# A minibinder for a phosphopantetheine-binding protein from Bradyrhizobium

Target, the Bradyrhizobium phosphopantetheine-binding protein: MNPIETVVAQDLVRLTPATAHSADVIDLDAHLYDYYGLTSLNMMLLMTSVCEKTKTALIHFTEDDIAGLQTPRDIVSLISKFSELENPRVAGSVGTGA

Starting binder: MTKEEIIEQLKKELKTNEEDKKILLQLLIAEFEKSAGSDETKEEFESKLKLLNMLFKIKEKRIIEKIKKAEKEN

Here is the predicted structure of the unmutated complex.
């Protein structure tokens, strides 16, 4: 499982009734509002927690980005996109002694 | 559930959304006022405020659309 997917799934379990889901069985393609029943408060907590854990800056999200979040997979895609742009991996540093 | 019960529940959700927005805004402002006022703290506050406004606007719109849909399902 992708590390970003894991963070999103774990936080989603905490914000929804825990007896209904565990991180291992979170459906990344189920609807955030209609299936998981997230409130705006839950979404705020989810997005801030995920961004903090993935070191993604919130300031770069547009209204279109946020409106397009329909499923947990959409969150993962958005985080993956901005995580690469803000914190580009240091290519070529992986094994200088290799 | 009847149509009227569904609409009443959605109106309660709309009120809760407005109340939650006010509470979160107060918490964000209080958090910012207690910080040292660094440039990083200001950016964090502005980004959270922007996210708050976008999320609550989107949910409000969705709830209103659901109410309109329920009213037309006679």
């Amino acid at each position: 499982m992708n590390p970003i997917e894991t963070v999103v799934a774990q936080d989603l379990v905490r914000l929804t009734p825990a007896t209904a889901h565990s991180a291992d069985v979170i459906d990344l393609d189920a609807h955030l509002y209609d299936y998981y029943g997230l409130t705006s408060l839950n979404m705020m907590l989810l997005m801030t927690s995920v961004c903090e854990k993935t070191k993604t800056a919130l300031i770069h999200f547009t209204e279109d980005d946020i409106a397009g979040l329909q499923t947990p997979r959409d969150i993962v895609s958005l985080i993956s996109k901005f995580s690469e742009l803000e914190n580009p991996r240091v290519a070529g540093s992986v094994g200088t002694g290799a | 559930m009847t149509k009227e019960e569904i609409i009443e529940q959605l109106k309660k959700e709309l009120k809760t959304n407005e109340e939650d927005k006010k509470i979160l805004l107060q918490l964000l402002i209080a958090e910012f006022e207690k910080s040292a006022g660094s440039d990083e703290t200001k950016e964090e506050f502005e980004s959270k405020l922007k996210l708050l406004n976008m999320l609550f606007k989107i949910k409000e719109k969705r709830i209103i659309e659901k109410i309109k849909k329920a009213e037309k399902e006679n």

Every structure and outcome described here was predicted by computation, and none was measured.

## Trial 1

Swapping N to E at position 17, in the binder's first helix, appeared to boost predicted binding. N17 had made a hydrogen bond to target S40. E17 kept it, bonded to the backbone of S40 too, and lay against target T39 and S40. A longer side chain ending in a carboxylate probably suits this spot, where a loop meets a helix. Binder D20 also gained contact with target L41, and the variant became the current lead.

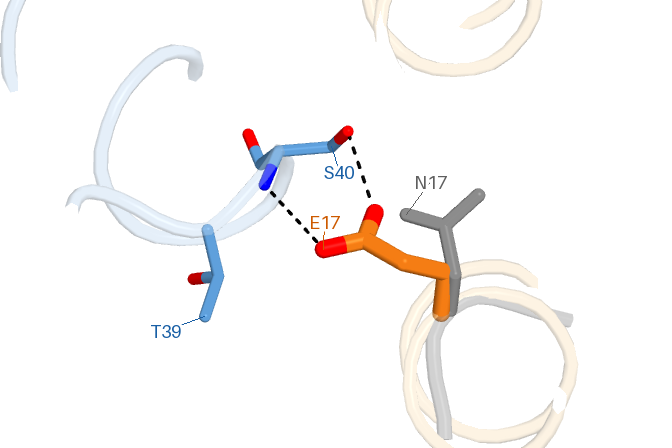
N to E at position 17 beside target T39 and S40, with the old side chain gray, the new one orange and target residues blue. These views use one predicted model apiece and draw its polar contacts as dashes; some don't hold up in repeat predictions, and the text doesn't count them.

## Trial 2

Predicted affinity after swapping L to R at position 24, F to H at 56 and R to L at 62 stood far below that of the current lead. The variant could not be placed reliably on the target. Binder L24 had rested on target L41 and M44, F56 on S40, and R62 on Y33. A charge facing the greasy L41 and M44 may have been costly, but the three effects could not be separated.

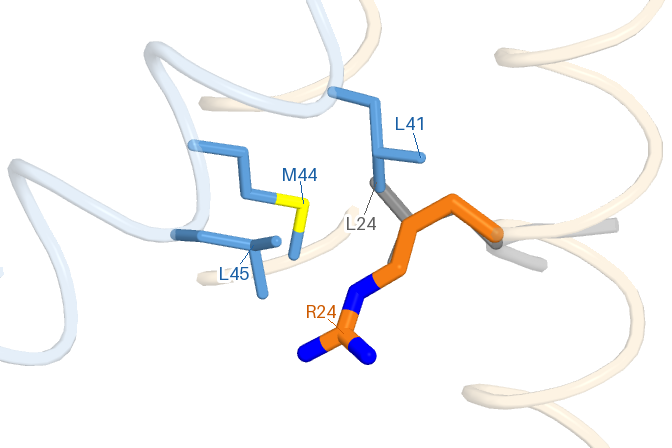
L to R at position 24, with target L41, M44 and L45.

## Trial 3

When L to S at position 55 was introduced, the modelled complex was much weaker. L55, in the binder's second helix, had nestled against target M43, M44 and I66 while its backbone bonded to S40. Serine touched only S40 and M43, and the backbone bond disappeared, as did the salt bridge from binder K57 to target E63. A small polar side chain probably left this hydrophobic patch unfilled.

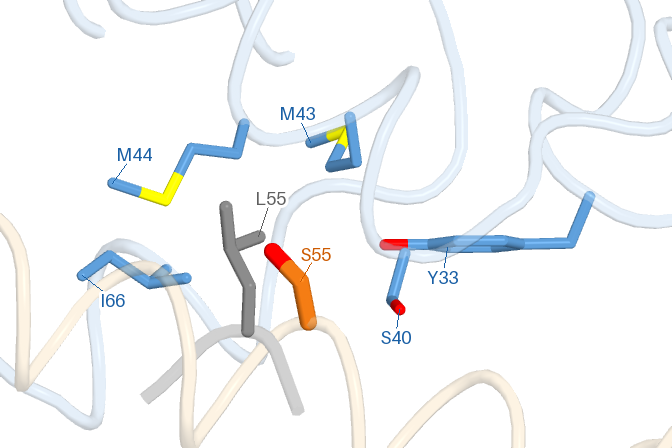
L to S at position 55, with target Y33, S40, M43, M44 and I66.

## Trial 4

In the computational screen, swapping L to I at position 55, F to V at 56 and I to V at 58 was predicted to weaken binding. Binder I55 retained target M43 and M44 but lost I66 and the backbone bond to S40. V56 only grazed target S40, while V58 still met I66 and A67. Hydrophobic character alone was apparently not enough, and shape or reach may have mattered, though no swap could be singled out.

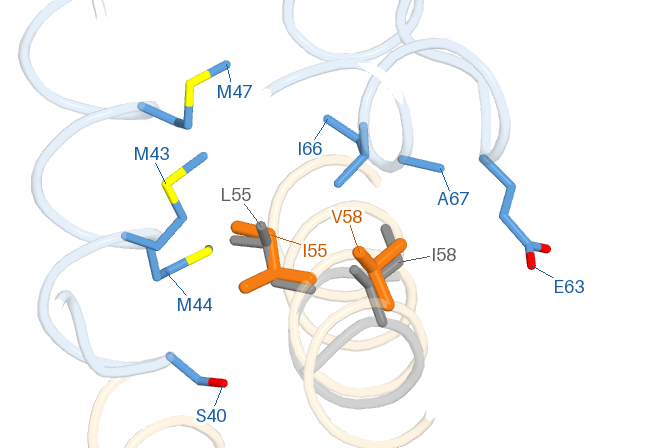
L to I at position 55 and I to V at 58, with target S40, M43, M44, M47, E63, I66 and A67.

## Trial 5

For the variant with K to R at position 59, predicted affinity held steady. Arginine lay on target Y33 as lysine had, but gave up the hydrogen bond to the backbone of target L38. Binder R62 and K66 lost their salt bridges to target D34, while binder M54 and I58 picked up target F61 and E63, respectively. These shifts may have cancelled out, and the current lead stayed.

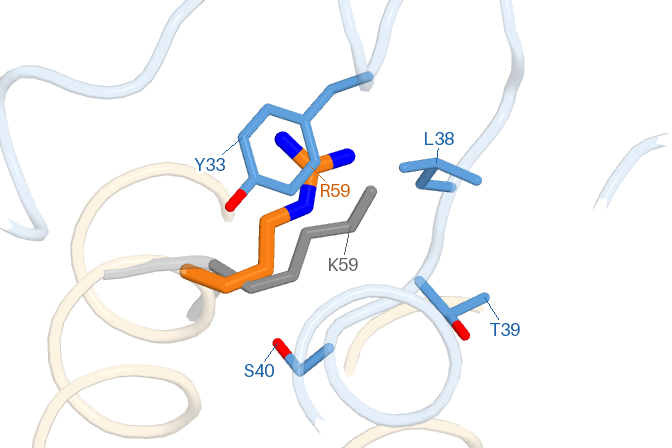
K to R at position 59, with target Y33, L38, T39 and S40.

## Trial 6

Three binder swaps, K to P at position 22, S to A at 47 and K to R at 50, strengthened predicted binding. Position 22 had no lasting contact with the target before or after. Binder A47 kept target L58 but no longer touched I59, and R50 bonded to the backbone of target F61 just as lysine had. Binder K48 gained target L58, while binder L24 lost L41. These small changes did not explain the improvement or show which swap caused it. All three were carried into the current lead, alongside E17.

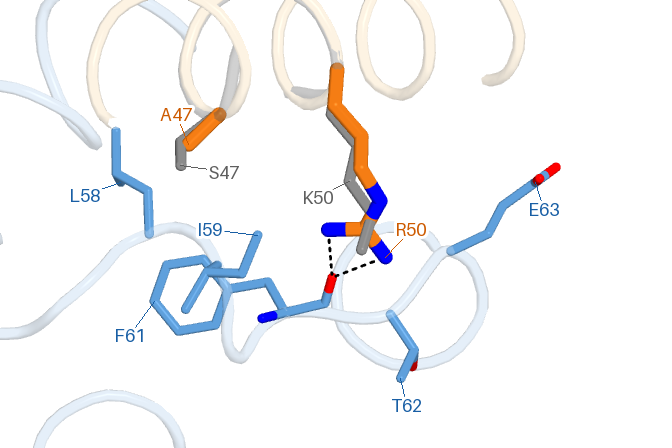
K to R at position 50 and S to A at 47, with target L58, I59, F61, T62 and E63.

## Trial 7

Swapping F to N at position 56 appeared to compromise predicted binding severely. The ring of binder F56 had leaned on target S40, which asparagine hardly reached. The penalty was large for so modest a contact. The ring may shield the hydrogen bonds around S40 from water or brace the binder's own helices, roles that a small amide would fill poorly.

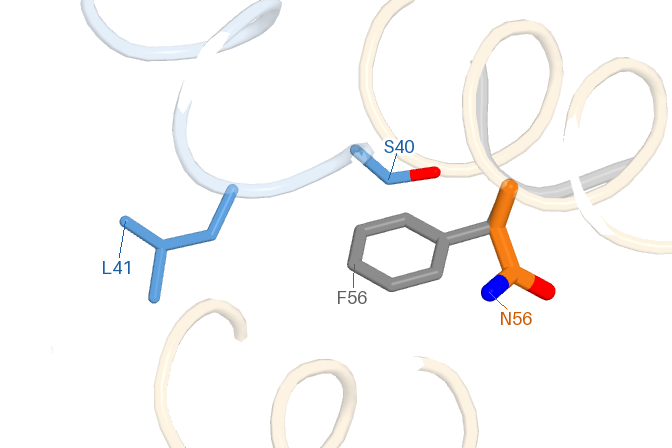
F to N at position 56, with target S40 and L41.

## Trial 8

Predicted affinity after swapping E to K at position 17, F to L at 56 and K to R at 66 fell far below that of the current lead. No dependable binding arrangement emerged. Binder E17 and F56 had both engaged target S40, and K66 had paired with target D34. Lysine cannot accept hydrogen bonds as glutamate does, and leucine lacks the ring, so the S40 site plausibly suffered twice, although neither swap was isolated.

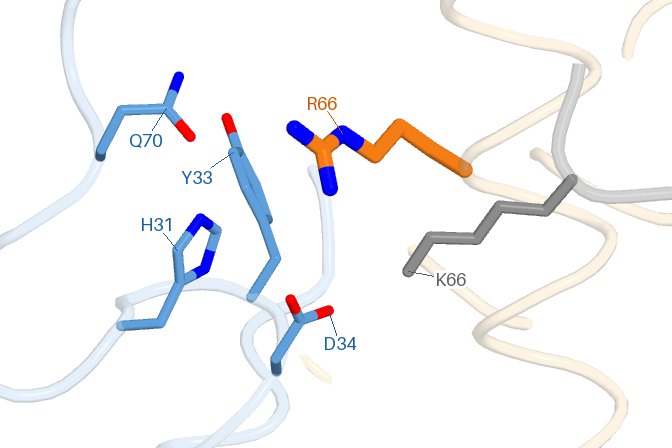
K to R at position 66, with the variant laid onto the earlier design's pose near target H31, Y33, D34 and Q70.

## Trial 9

When K to R at position 59 was introduced again, now in the updated lead, the modelled complex was about as tight as before. Arginine once more kept target Y33 and lost the bond to the L38 backbone. Binder R50 gained a bond to the backbone of target I59, while binder R62 left Y33. Either long, basic side chain seemed acceptable here, and lysine was retained.

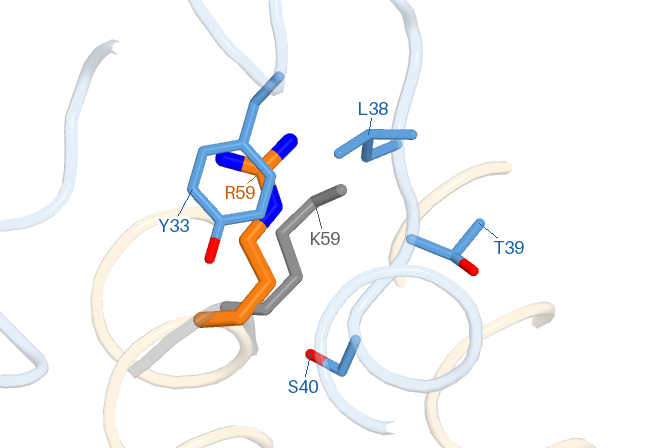
K to R at position 59, beside target Y33, L38, T39 and S40.

## Trial 10

Swapping L to Y at position 28, L to M at 52 and L to F at 55 was predicted to leave binding essentially unchanged. Binder Y28 and M52 met target M44, as the leucines had. F55 preserved the contacts of L55 and extended to target M47 and L69, but binder K48 lost target M44 and binder L51 lost L58. The patch evidently had room for a ring, yet the trio brought no net gain and was not kept.

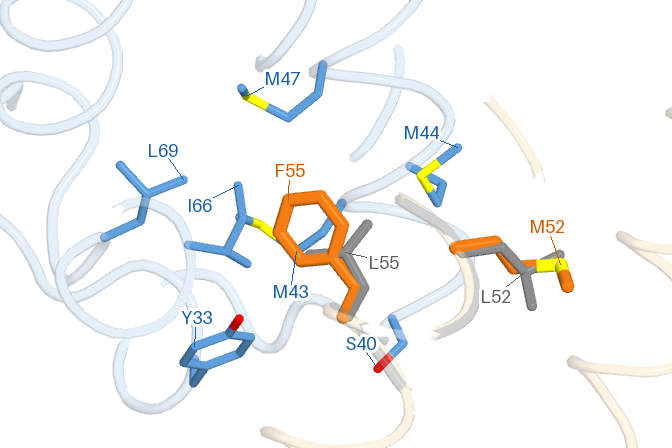
L to F at position 55 and L to M at 52, with target Y33, S40, M43, M44, M47, I66 and L69.

## Trial 11

For the variant with L to F at position 24, predicted affinity declined. In the current lead, binder L24 touched only target M44, whereas phenylalanine also reached L41 and L45. However, binder L28 lost target M44, and binder K48 lost T48. The bulkier ring may have won its own contacts by pushing neighbouring side chains off the target.

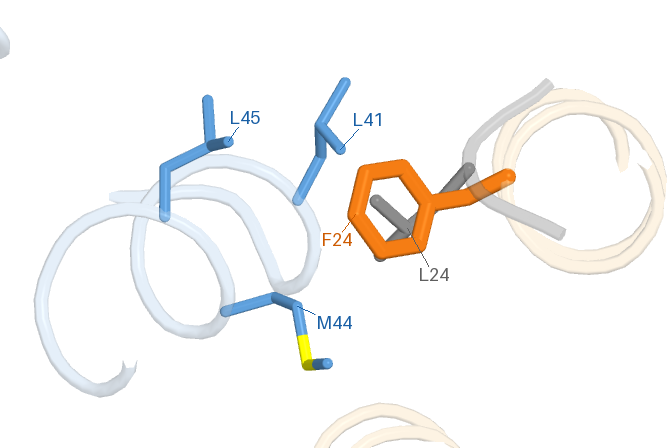
L to F at position 24, with target L41, M44 and L45.

## Trial 12

The binder swaps L to V at position 51, M to H at 54 and R to L at 62 greatly weakened predicted binding. Binder L51 had spanned target M44, L58 and I66, but valine fell short of I66. H54 still met target E63 and I66, and L62 still met Y33. Binder L28 and L52 both lost target M44. A shorter side chain at 51 and a more polar one at 54 may together have loosened the hydrophobic centre.

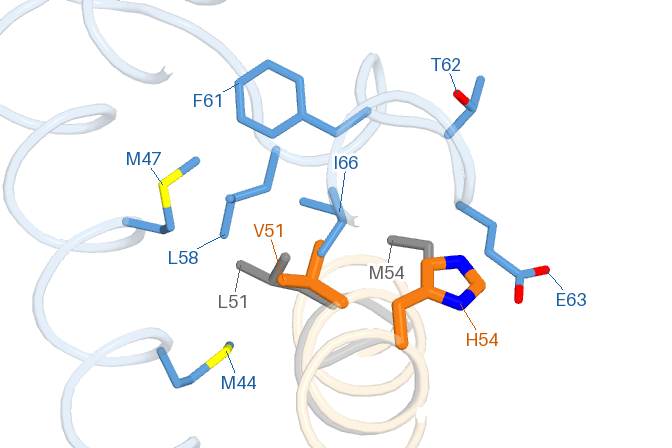
L to V at position 51 and M to H at 54, with target M44, M47, L58, F61, T62, E63 and I66.

## Trial 13

Swapping T to Y at position 16, D to K at 20 and R to S at 50 appeared to compromise predicted binding heavily. Binder Y16 settled against target T39, which threonine had only brushed. K20, though, lost the contact of D20 with target L41, and S50 lost the bond to the target F61 backbone, probably because serine is too short. Either loss, or the charge reversal at 20, could have contributed.

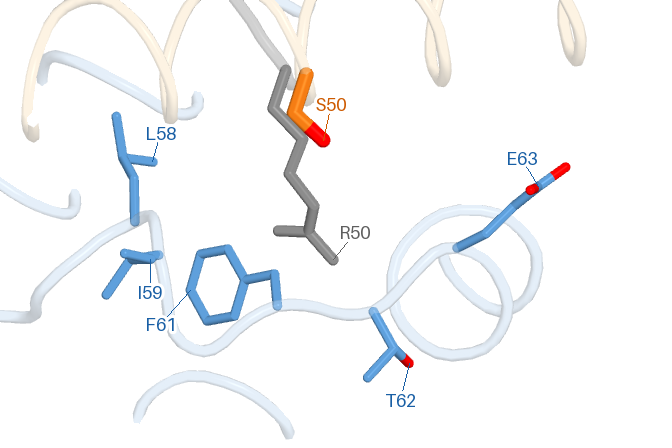
R to S at position 50, with target L58, I59, F61, T62 and E63.

## Trial 14

Predicted affinity after swapping E to Q at position 17, A to Y at 47 and M to L at 54 stood far below that of the current lead. Binder Q17 kept the hydrogen bonds to target S40, and L54 kept target E63 and I66. Y47 bonded to the backbones of target L58 and F61, while binder R50 lost its own bond to F61. Tyrosine may have displaced arginine, and the lost charge at 17 may also have counted, but the contacts did not clearly explain so large a drop.

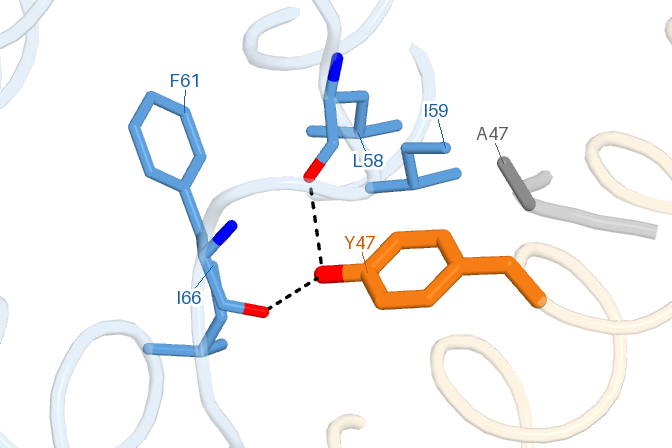
A to Y at position 47, with target L58, I59, F61 and I66.

## Trial 15

When D to T at position 20, L to M at 52 and R to L at 62 were introduced, the modelled complex was no tighter or weaker, and the current lead stayed. Each new side chain kept its target partner: L41, M44 and Y33, respectively. Leucine was thus tolerated at 62, which suggested that the other swaps drove the losses in trials 2 and 12.

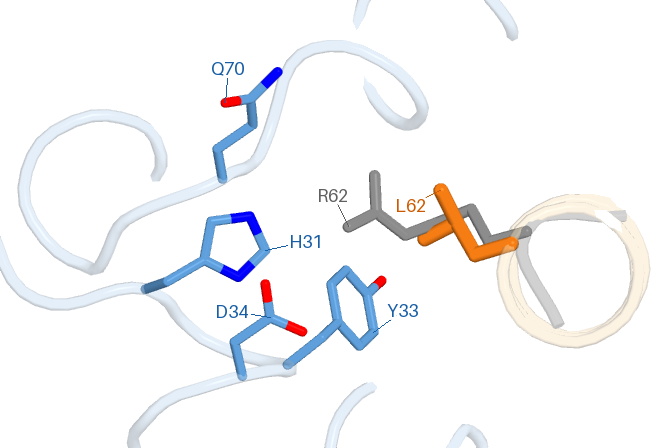
R to L at position 62, with target H31, Y33, D34 and Q70.

## Trial 16

Swapping D to N at position 20 was predicted to leave binding about the same, and aspartate was retained. Asparagine, similar in shape but uncharged, touched target L41 just as aspartate had. This position therefore seemed not to need a negative charge.

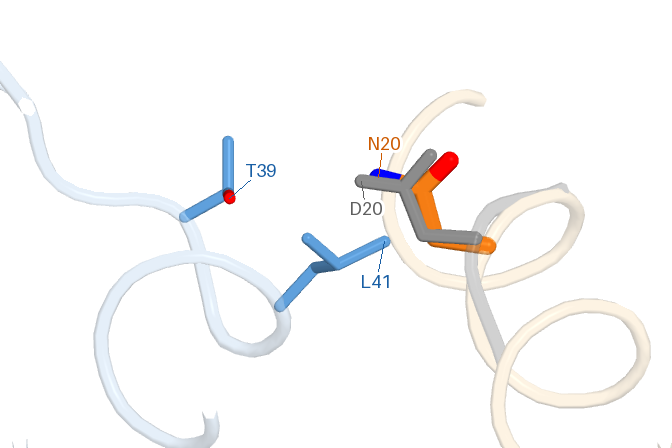
D to N at position 20, with target T39 and L41.

## Trial 17

For the variant with L to I at position 51, K to R at 59 and K to P at 66, predicted affinity declined steeply. Binder I51 kept target I66 but traded M44 and L58 for F61. R59 lost target Y33 and the L38 backbone bond, and P66 lost the salt bridge to target D34. Since arginine at 59 had been neutral alone, the likelier causes were the altered branching at 51 or a proline distorting the second helix.

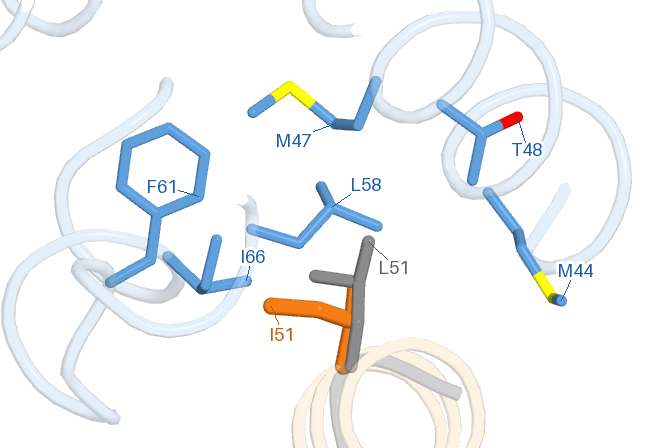
L to I at position 51, with target M44, M47, T48, L58, F61 and I66.

## Trial 18

Three binder swaps, K to I at position 48, I to Y at 58 and K to T at 59, sharply weakened predicted binding. Binder I48 kept target M44 but lost T48 and L58. Y58 left target I66 and hydrogen-bonded to E63, while T59 exchanged target Y33 and the L38 backbone for a bond to S40. The new polar bonds apparently could not repay the lost packing, though the share of each swap was unknown.

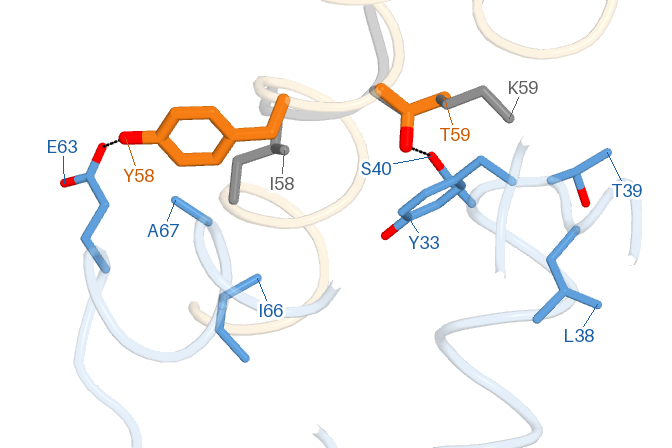
I to Y at position 58 and K to T at 59, with target Y33, L38, T39, S40, E63, I66 and A67.

## The resulting design

The best design overall was the lead from trial 6, predicted to bind far better than the start. It carried N to E at position 17, K to P at 22, S to A at 47 and K to R at 50, and its interface was modelled with confidence.

Final binder: MTKEEIIEQLKKELKTEEEDKPILLQLLIAEFEKSAGSDETKEEFEAKLRLLNMLFKIKEKRIIEKIKKAEKEN

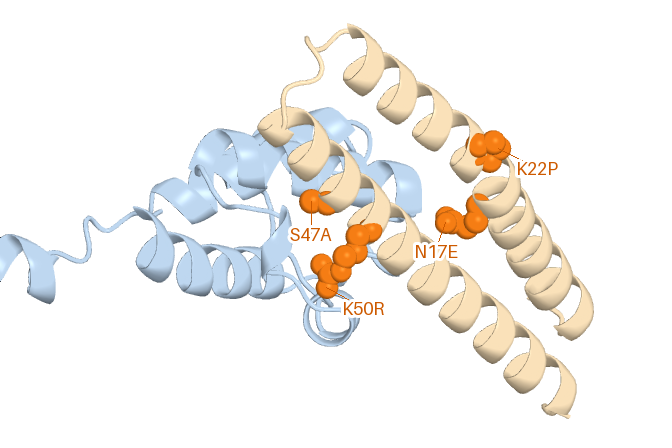
The whole final complex, with the target pale blue, the binder pale orange and side chains that differ from the start as orange spheres.

## What the predictions favor

The predictions favored hydrophobic cover for target M43, M44, L58 and I66, supplied mainly by binder L51 and L55 and flanked by L24, L28, L52, M54 and I58. Position 55 needed a large nonpolar side chain, and phenylalanine there and methionine at 52 were tolerated in combination. At target S40, the preferred partners were a hydrogen-bond-accepting glutamate at binder position 17 and phenylalanine at 56.

Around the rim, the favored design used long, basic binder side chains: R50 at the target F61 backbone, K57 at E63, K59 at Y33 and K66 at D34. Position 59 also accepted arginine, 62 accepted leucine, and 20 accepted asparagine or threonine.

The clearest things to avoid were small polar residues at 55 or 56 and a bulky ring at 24. Evidence from combined swaps, which was less certain, also argued against valine or isoleucine at 51, lysine at 17 or 20, tyrosine at 47 or 58, short side chains at 50 or 59, and proline at 66. Extra contacts were no guarantee of better predicted binding, especially when neighbouring residues lost theirs.